Side-chain changes in a minibinder against a bacterial DUF86 protein

The starting design is a helical minibinder of 84 residues, set against a bacterial DUF86 domain-containing protein. All structures and binding outcomes described here are computed predictions, not measurements.

Target sequence: MKDLLCEYYKNLVQSIQWLEKSFQRCQGIAPDSEENIEKLETFAARFSRSVDILINKFLRSLDLAELESVERRLDSVIRAEKRGFVENYEELIELKNLRNELAHEYLEELFLQKIALVEEYSKKLFQIVQRIDWYMKNSNFCE

Starting binder sequence: MEKLKKFVKEQAKGAAFFLRAIYKKKNLTLEEVKEAIKEMLENVPESFDRAAIVYGIKEELFEEAKELFIEEGAKKTLELLKKQ

This is the structural model for those sequences.
Amino acid sequence: MKDLLCEYYKNLVQSIQWLEKSFQRCQGIAPDSEENIEKLETFAARFSRSVDILINKFLRSLDLAELESVERRLDSVIRAEKRGFVENYEELIELKNLRNELAHEYLEELFLQKIALVEEYSKKLFQIVQRIDWYMKNSNFCE
Amino acid sequence: MEKLKKFVKEQAKGAAFFLRAIYKKKNLTLEEVKEAIKEMLENVPESFDRAAIVYGIKEELFEEAKELFIEEGAKKTLELLKKQ
């Protein structure tokens, strides 16, 4: 339990560092070249990977390490709010919804509209992981 | 200047929500909350610096940003604790 939690925490932090690089690289660019479109696609992919690790792996493994029930998926996001990771758990649902929309978006115009949300939601994701860092340091899980 | 203040306000809000979740019903003084925020910075020192870099804060302002964060974070935390 704790070994898997610490692995997922390390993976989450690493994925956020890559997402931060894409966030900065994509500041102010327009989708007016193949190179810029590739940068924006990488940014969306890194966002999606970080959301997956956070919601599907880290939060679940933290619940298991703290001996919480994992029968209901909604419970893990509600607990994230109680742990102080988010202001309200709907923020995590919004992150997951955007990730799902990105996975199914085939039209370039609609994909580009979602990139503005990727930028906004990445800022939220960075803040969530910072609070997770504070939580994990105050615990004895990954010494 | 304005970027620094906005960054600090965002960081203070994040710290306040986290500390509110931890302390719940405690009656805390301003100095007790400031000490908690100082401990958070000391325990994960790279986390704040990376956030500042991503936000575009110049490295020469990092220490000023931390001082402002402690003050604003403590004030925001007390505000949130009083509302619960």
């Amino acid at each position: 339990m704790k070994d898997l939690l610490c692995e997922y925490y390390k993976n989450l932090v690493q994925s956020i560092q890559w997402l931060e690089k894409s966030f900065q690289r994509c500041q102010g660019i327009a989708p007016d070249s193949e190179e810029n479109i590739e940068k924006l696609e990488t940014f969306a992919a890194r966002f999606s990977r970080s959301v997956d690790i956070l919601i599907n792996k880290f939060l679940r493994s933290l619940d298991l390490a703290e001996l919480e029930s994992v029968e209901r998926r909604l419970d893990s996001v509600i607990r994230a709010e109680k742990r102080g990771f988010v202001e309200n758990y709907e923020e995590l649902i919004e992150l997951k919804n955007l990730r799902n929309e990105l996975a199914h978006e085939y039209l370039e115009e609609l994909f580009l509209q979602k990139i503005a949300l990727v930028e906004e939601y990445s800022k939220k994701l960075f803040q969530i992981v910072q609070r997770i860092d504070w939580y994990m340091k105050n615990s004895n899980f990954c010494e | 200047m304005e970027k620094l203040k906005k960054f600090v306000k965002e960081q203070a809000k994040g710290a306040a929500f986290f500390l509110r979740a931890i302390y719940k019903k405690k009656n805390l003084t301003l100095e007790e909350v400031k000490e908690a925020i100082k401990e958070m910075l000391e325990n994960v020192p790279e986390s704040f610096d990376r956030a500042a870099i991503v936000y575009g804060i110049k490295e020469e302002l990092f220490e000023e940003a931390k001082e402002l964060f402690i003050e604003e974070g403590a004030k925001k935390t007390l505000e949130l604790l009083k509302k619960q």

From the binder's first helix, A15 and F18 rest on target W134, F17 lies against target E87, and Q11 hydrogen-bonds to target Q130. Binder M40, in the second helix, and V44, in the following loop, also meet W134. In the third helix, binder R50 forms a salt bridge with target E20, and V54 sits against target E20, F23 and F126. Each candidate carries binder mutations made on the current lead, initially the starting design, and is compared with it.

(1) G14Y/F18V alters the first helix, where G14 grazes target R131 and W134 and F18 rests on target G84, W134 and Y135. With these mutations, the binder's predicted hold on the target loosens. Y14 reaches target E87 and R131, and V18 keeps the phenylalanine's partners, but the pose shifts, parting binder F17 from target E87 and binder V54 from target E20 and F23. The added bulk at 14 may displace the helix.

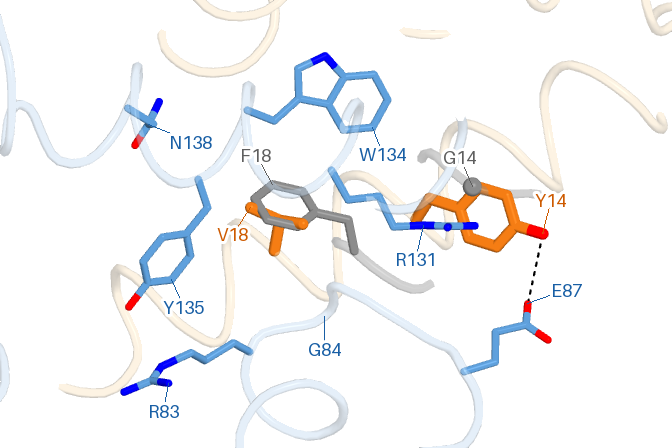
G14Y/F18V near target E87, R131, W134 and Y135, with old side chains gray, new ones orange and target residues blue. Each close-up shows one of several predicted models, with close polar atoms joined by dashes; only those that persist from model to model count as bonds in the text.

(2) F18D/V54F replaces the ring lying on target W134 and Y135 and the valine facing target F23 and F126. The pair appears to disfavor binding strongly in the prediction. No reliable pose emerges. Burying a carboxylate among aromatic rings is probably costly, and phenylalanine may crowd position 54.

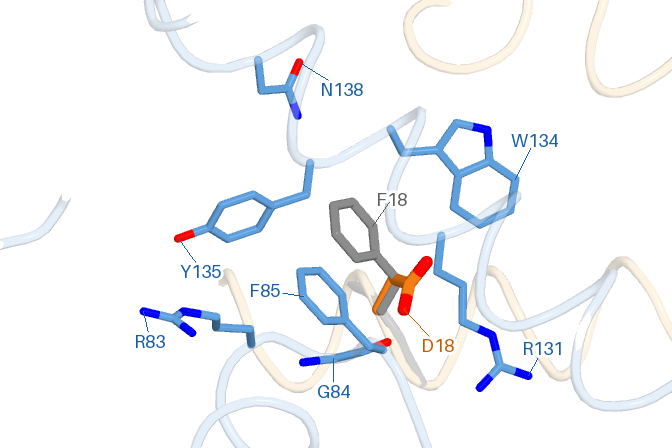
F18D, laid onto the earlier pose, beside target G84, W134 and Y135.

(3) G14Q/F48Q changes the glycine near target R131 and W134 and a third-helix ring that skims target Q130. These mutations are predicted to disfavor binding heavily. The binder has no dependable placement. Position 14 may lack room, or F48 may support the binder's own fold.

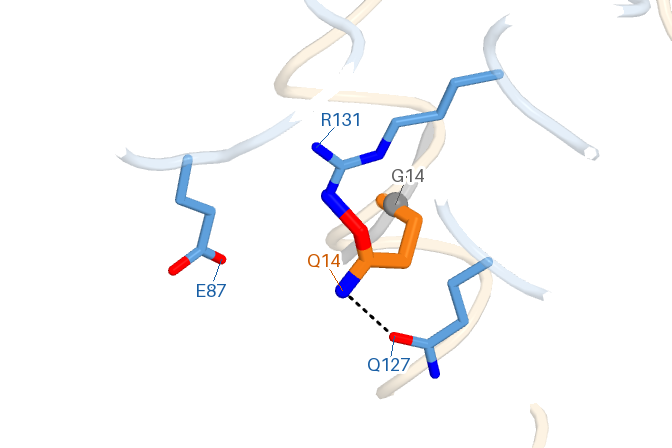
G14Q with target E87, Q127 and R131.

(4) Q11T/F69H substitutes the hydrogen-bond partner of target Q130 and a fourth-helix residue at the fringe of target W134. In summary, predicted binding moves sharply downward. The model settles on no trustworthy pose. Threonine may be too short to reach Q130, while histidine may weaken the binder's hydrophobic packing.

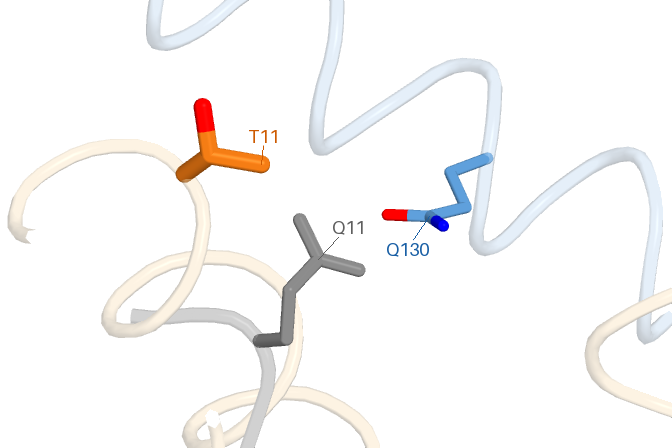
Q11T, superposed on the earlier pose, near target Q130.

(5) S47H/R50S affects the third helix, where S47 brushes target Q130 and D133 and R50 pairs with target E20. The modelled hold loosens greatly, and the pose becomes uncertain. Serine cannot supply the salt bridge, and histidine may be too large for position 47.

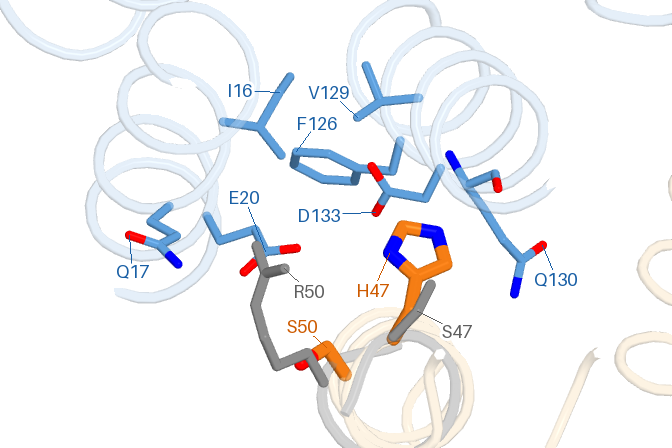
S47H/R50S among target E20, F126, Q130 and D133.

(6) F18L/V54I exchanges the residue on target G84, W134 and Y135 and the one on target E20, F23 and F126. Taken together, these mutations appear to disfavor predicted binding. I54 keeps the same partners, whereas L18 retains the aromatic ones but loses G84. A flat ring may fill this surface better than leucine does.

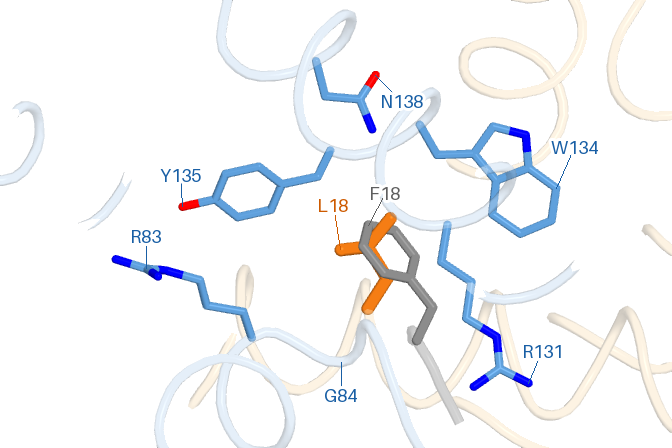
F18L beside target G84, W134 and Y135.

(7) N43E/E67K changes a second-helix residue resting on target K137 and a fourth-helix residue with no lasting target contact. The predicted influence on binding is about neutral, so the starting design remains the current lead. E43 only grazes K137, forming no salt bridge, and K67 stays clear of the target. Small gains and losses elsewhere may cancel.

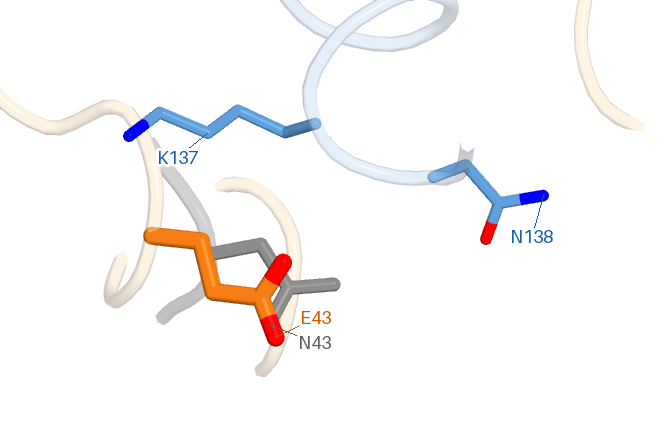
N43E near target K137 and N138.

(8) F18W/V44H replaces the ring on target W134 and Y135 and the loop valine on target D133, W134 and K137. The computed direction of binding is steeply downward. No credible pose is found. Both side chains grow beside W134, so crowding is a plausible cause.

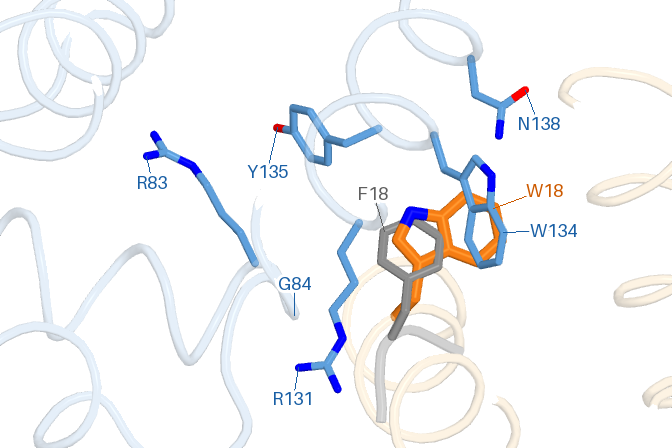
F18W with target G84, W134 and Y135.

(9) K13P/F17Y concerns first-helix residues facing target E87, which K13 skims and F17 lies against. The predicted hold loosens. Y17 adds a hydrogen bond to E87, but P13 has no stable contact, binder Q11 loses its bond to target Q130, and binder K6 nears the like-charged target K123. Proline, lacking a backbone amide hydrogen, probably disturbs the helix.

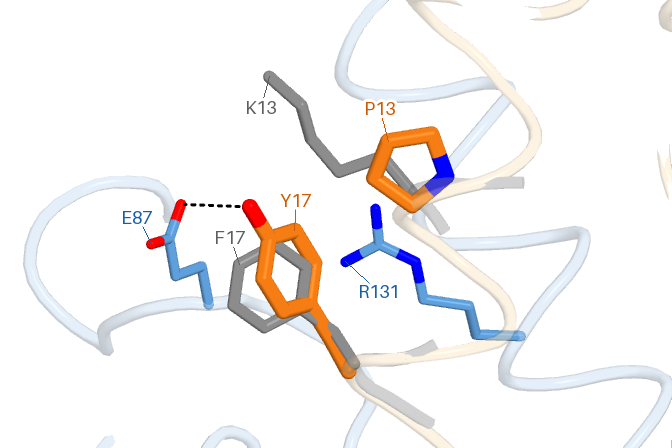
K13P/F17Y near target E87 and R131.

(10) K13Q/R50N alters the lysine at the edge of target E87 and the arginine paired with target E20. The combination appears unfavorable to modelled binding. Q13 hydrogen-bonds to E87, but N50 hardly reaches E20. Losing the salt bridge likely outweighs the new bond.

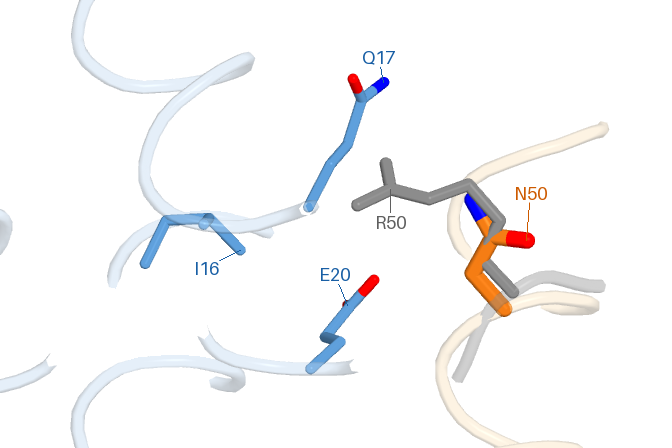
R50N with target I16, Q17 and E20.

(11) K13Y/M40L changes the same lysine near target E87 and the methionine resting on target W134. These mutations are predicted to favor binding, and the candidate becomes the current lead. Y13 both lies against E87 and hydrogen-bonds to it, while L40 keeps the W134 contact. Tyrosine's combination of ring and hydroxyl is a plausible explanation, although neither mutation is tested alone.

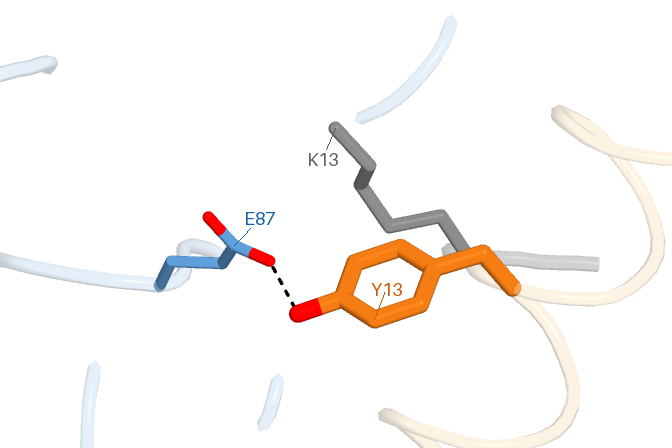
K13Y beside target E87.

(12) A21R/A51T enlarges a first-helix alanine that grazes target K82, R83 and G84 and a third-helix alanine that grazes target Q130. Predicted binding turns sharply downward. R21 lies along K82 and R83 and bonds to the R83 backbone, while T51 only skims target F126 and Q130. Positive charge beside basic residues may cost more than these contacts return, and threonine is a poor helix former.

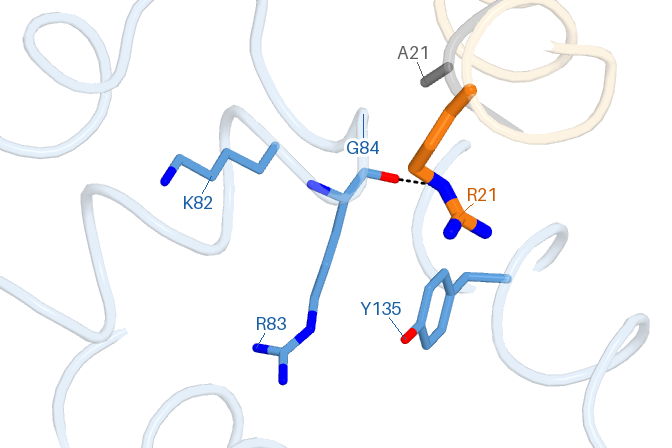
A21R near target K82, R83 and G84.

(13) A21G/I53V shortens the alanine near target R83 and a third-helix isoleucine that makes a backbone hydrogen bond with target Q24. The computed hold loosens greatly. V53 preserves that bond, and G21 gives up only marginal contact. The contacts do not explain so large a drop, though glycine may destabilize the helix.

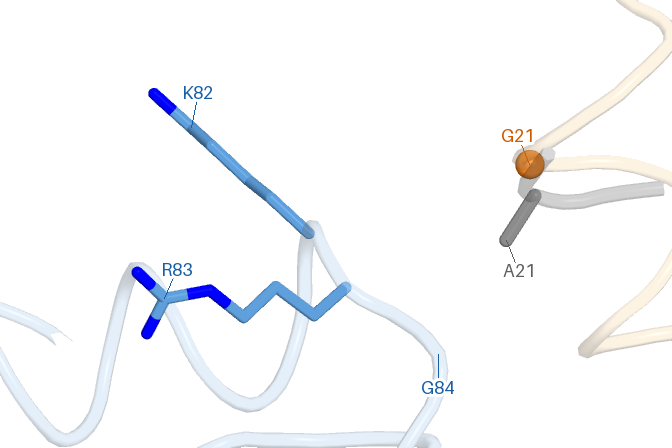
A21G with target K82, R83 and G84.

(14) F17S/L40W replaces the ring that, in the current lead, covers target G84, V86 and E87, and the leucine on target W134. The pair appears strongly unfavorable to predicted binding. No pose can be assigned with confidence. Serine probably leaves the target's loop uncovered, and tryptophan may not fit against W134.

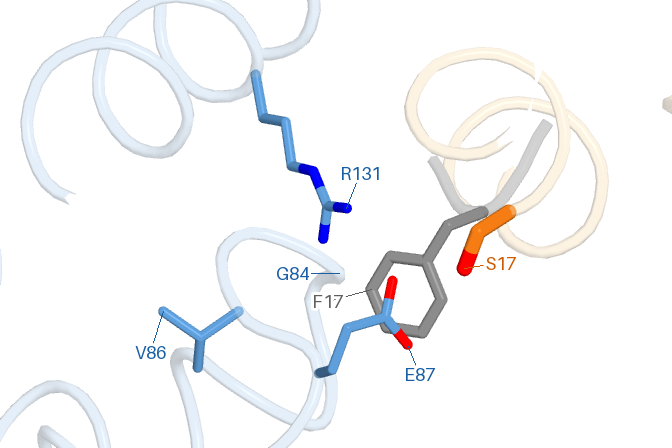
F17S near target G84, V86 and E87.

(15) F17Q/A21Q changes the same ring over target G84, V86 and E87 and the alanine beside target R83. These mutations disfavor binding in the model. Q17 contacts and hydrogen-bonds to E87, and Q21 meets target G84 and bonds to the backbone of target E81. The polar bonds seem not to replace the ring's broader coverage, which includes V86.

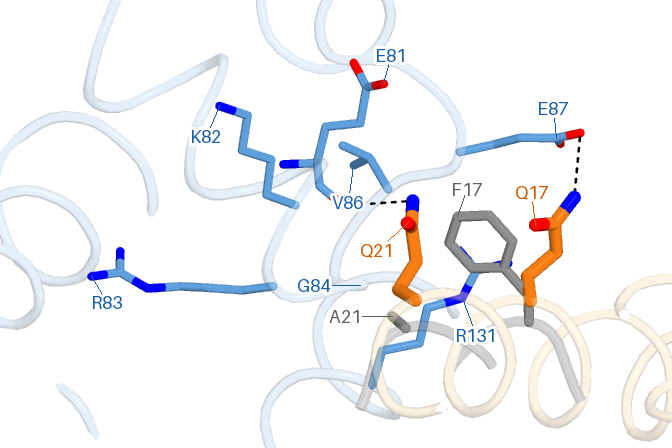
F17Q/A21Q among target E81, G84, V86 and E87.

(16) A51E/I53R alters the alanine skimming target Q130 and the isoleucine with a backbone bond to target Q24. The direction of predicted binding is upward, and this candidate becomes the current lead, retaining Y13 and L40. E51 lies against target F126 and Q127, and R53 takes over the salt bridge with target E20. Binder R50 now rests on target I16 and bonds to the F126 backbone. The gain plausibly comes from this joint rearrangement, which widens contact while keeping E20 paired.

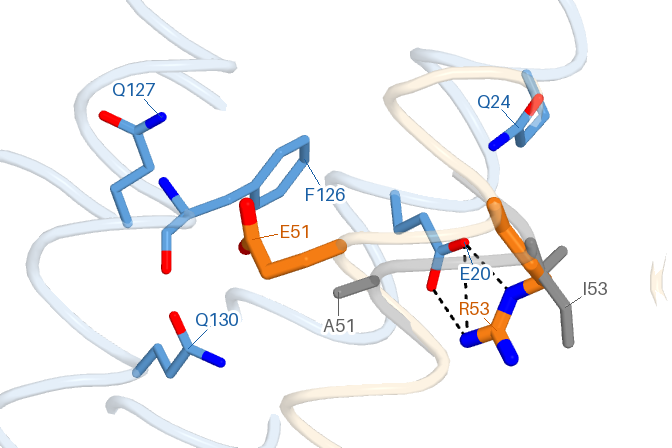
A51E/I53R with target E20, Q24, F126 and Q127.

(17) Y13W/V54M replaces the tyrosine bonded to target E87 and the valine on target F23 and F126. The predicted hold loosens considerably. W13 reproduces the tyrosine's contacts, but M54 trades F23 for target E20. Binder S47 loses target Q130 and D133, and binder R50 loses its bond to the F126 backbone. The longer methionine may unseat the third helix.

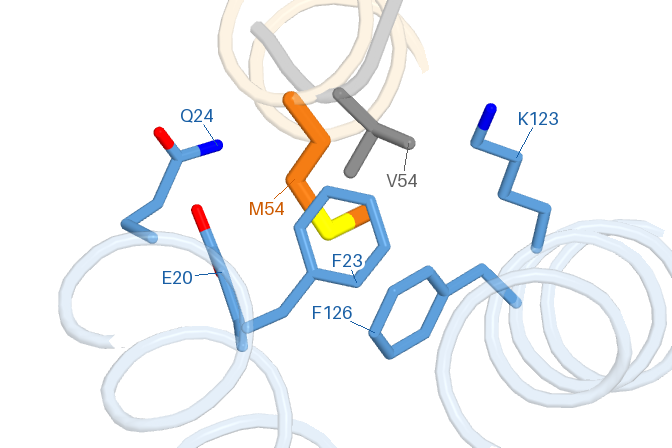
V54M near target E20, F23 and F126.

(18) F17Y/L40M changes the ring over target G84, V86 and E87 and the leucine on target W134. Together they appear roughly binding-neutral in the prediction, and the current lead stands. Y17 keeps the ring's contacts and adds hydrogen bonds to the V86 and E87 backbone. M40 still meets W134, although binder V44 no longer does. Both exchanges seem tolerated, unless their effects offset each other.

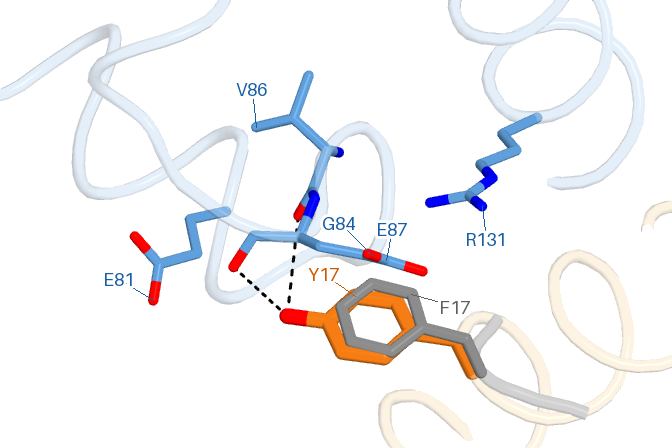
F17Y beside target G84, V86 and E87.

The best design is candidate 16, which carries K13Y/M40L/A51E/I53R. It has a confidently modelled interface and is predicted to bind far better than the starting design.

Final binder sequence: MEKLKKFVKEQAYGAAFFLRAIYKKKNLTLEEVKEAIKELLENVPESFDREARVYGIKEELFEEAKELFIEEGAKKTLELLKKQ

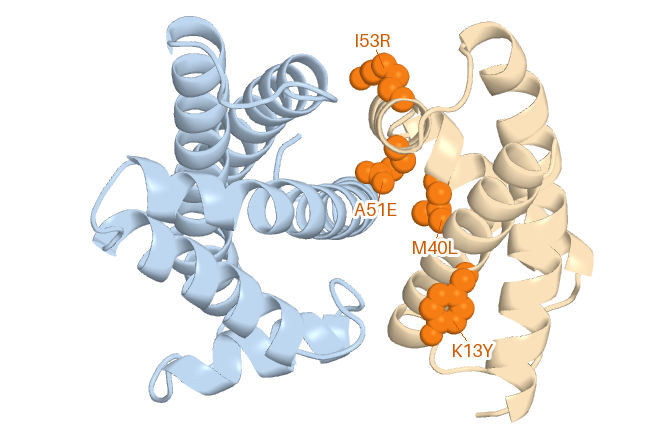
The final complex, with the target pale blue, the binder pale orange and the side chains that differ from the start as orange spheres.

The predictions favor a binder that covers target W134 and Y135 with closely fitted nonpolar side chains: phenylalanine at binder position 18, leucine or methionine at 40, and valine at 44. Target G84, V86 and E87 suit phenylalanine or tyrosine at binder 17, with tyrosine at 13 bonding to E87. Around target E20, F23 and F126, the favored arrangement is arginine at binder 50 and 53, glutamate at 51 and a compact valine at 54, while binder Q11 and S47 offer hydrogen bonds to target Q130 and D133.

Because the mutations come in pairs, the cautions are inferences. The predictions argue against bulk at binder 14, 40, 44 or 54, replacing F18 or the ring at 17, leaving target E20 without an arginine partner, placing positive charge beside target K82 and R83, and introducing proline or glycine into the first helix.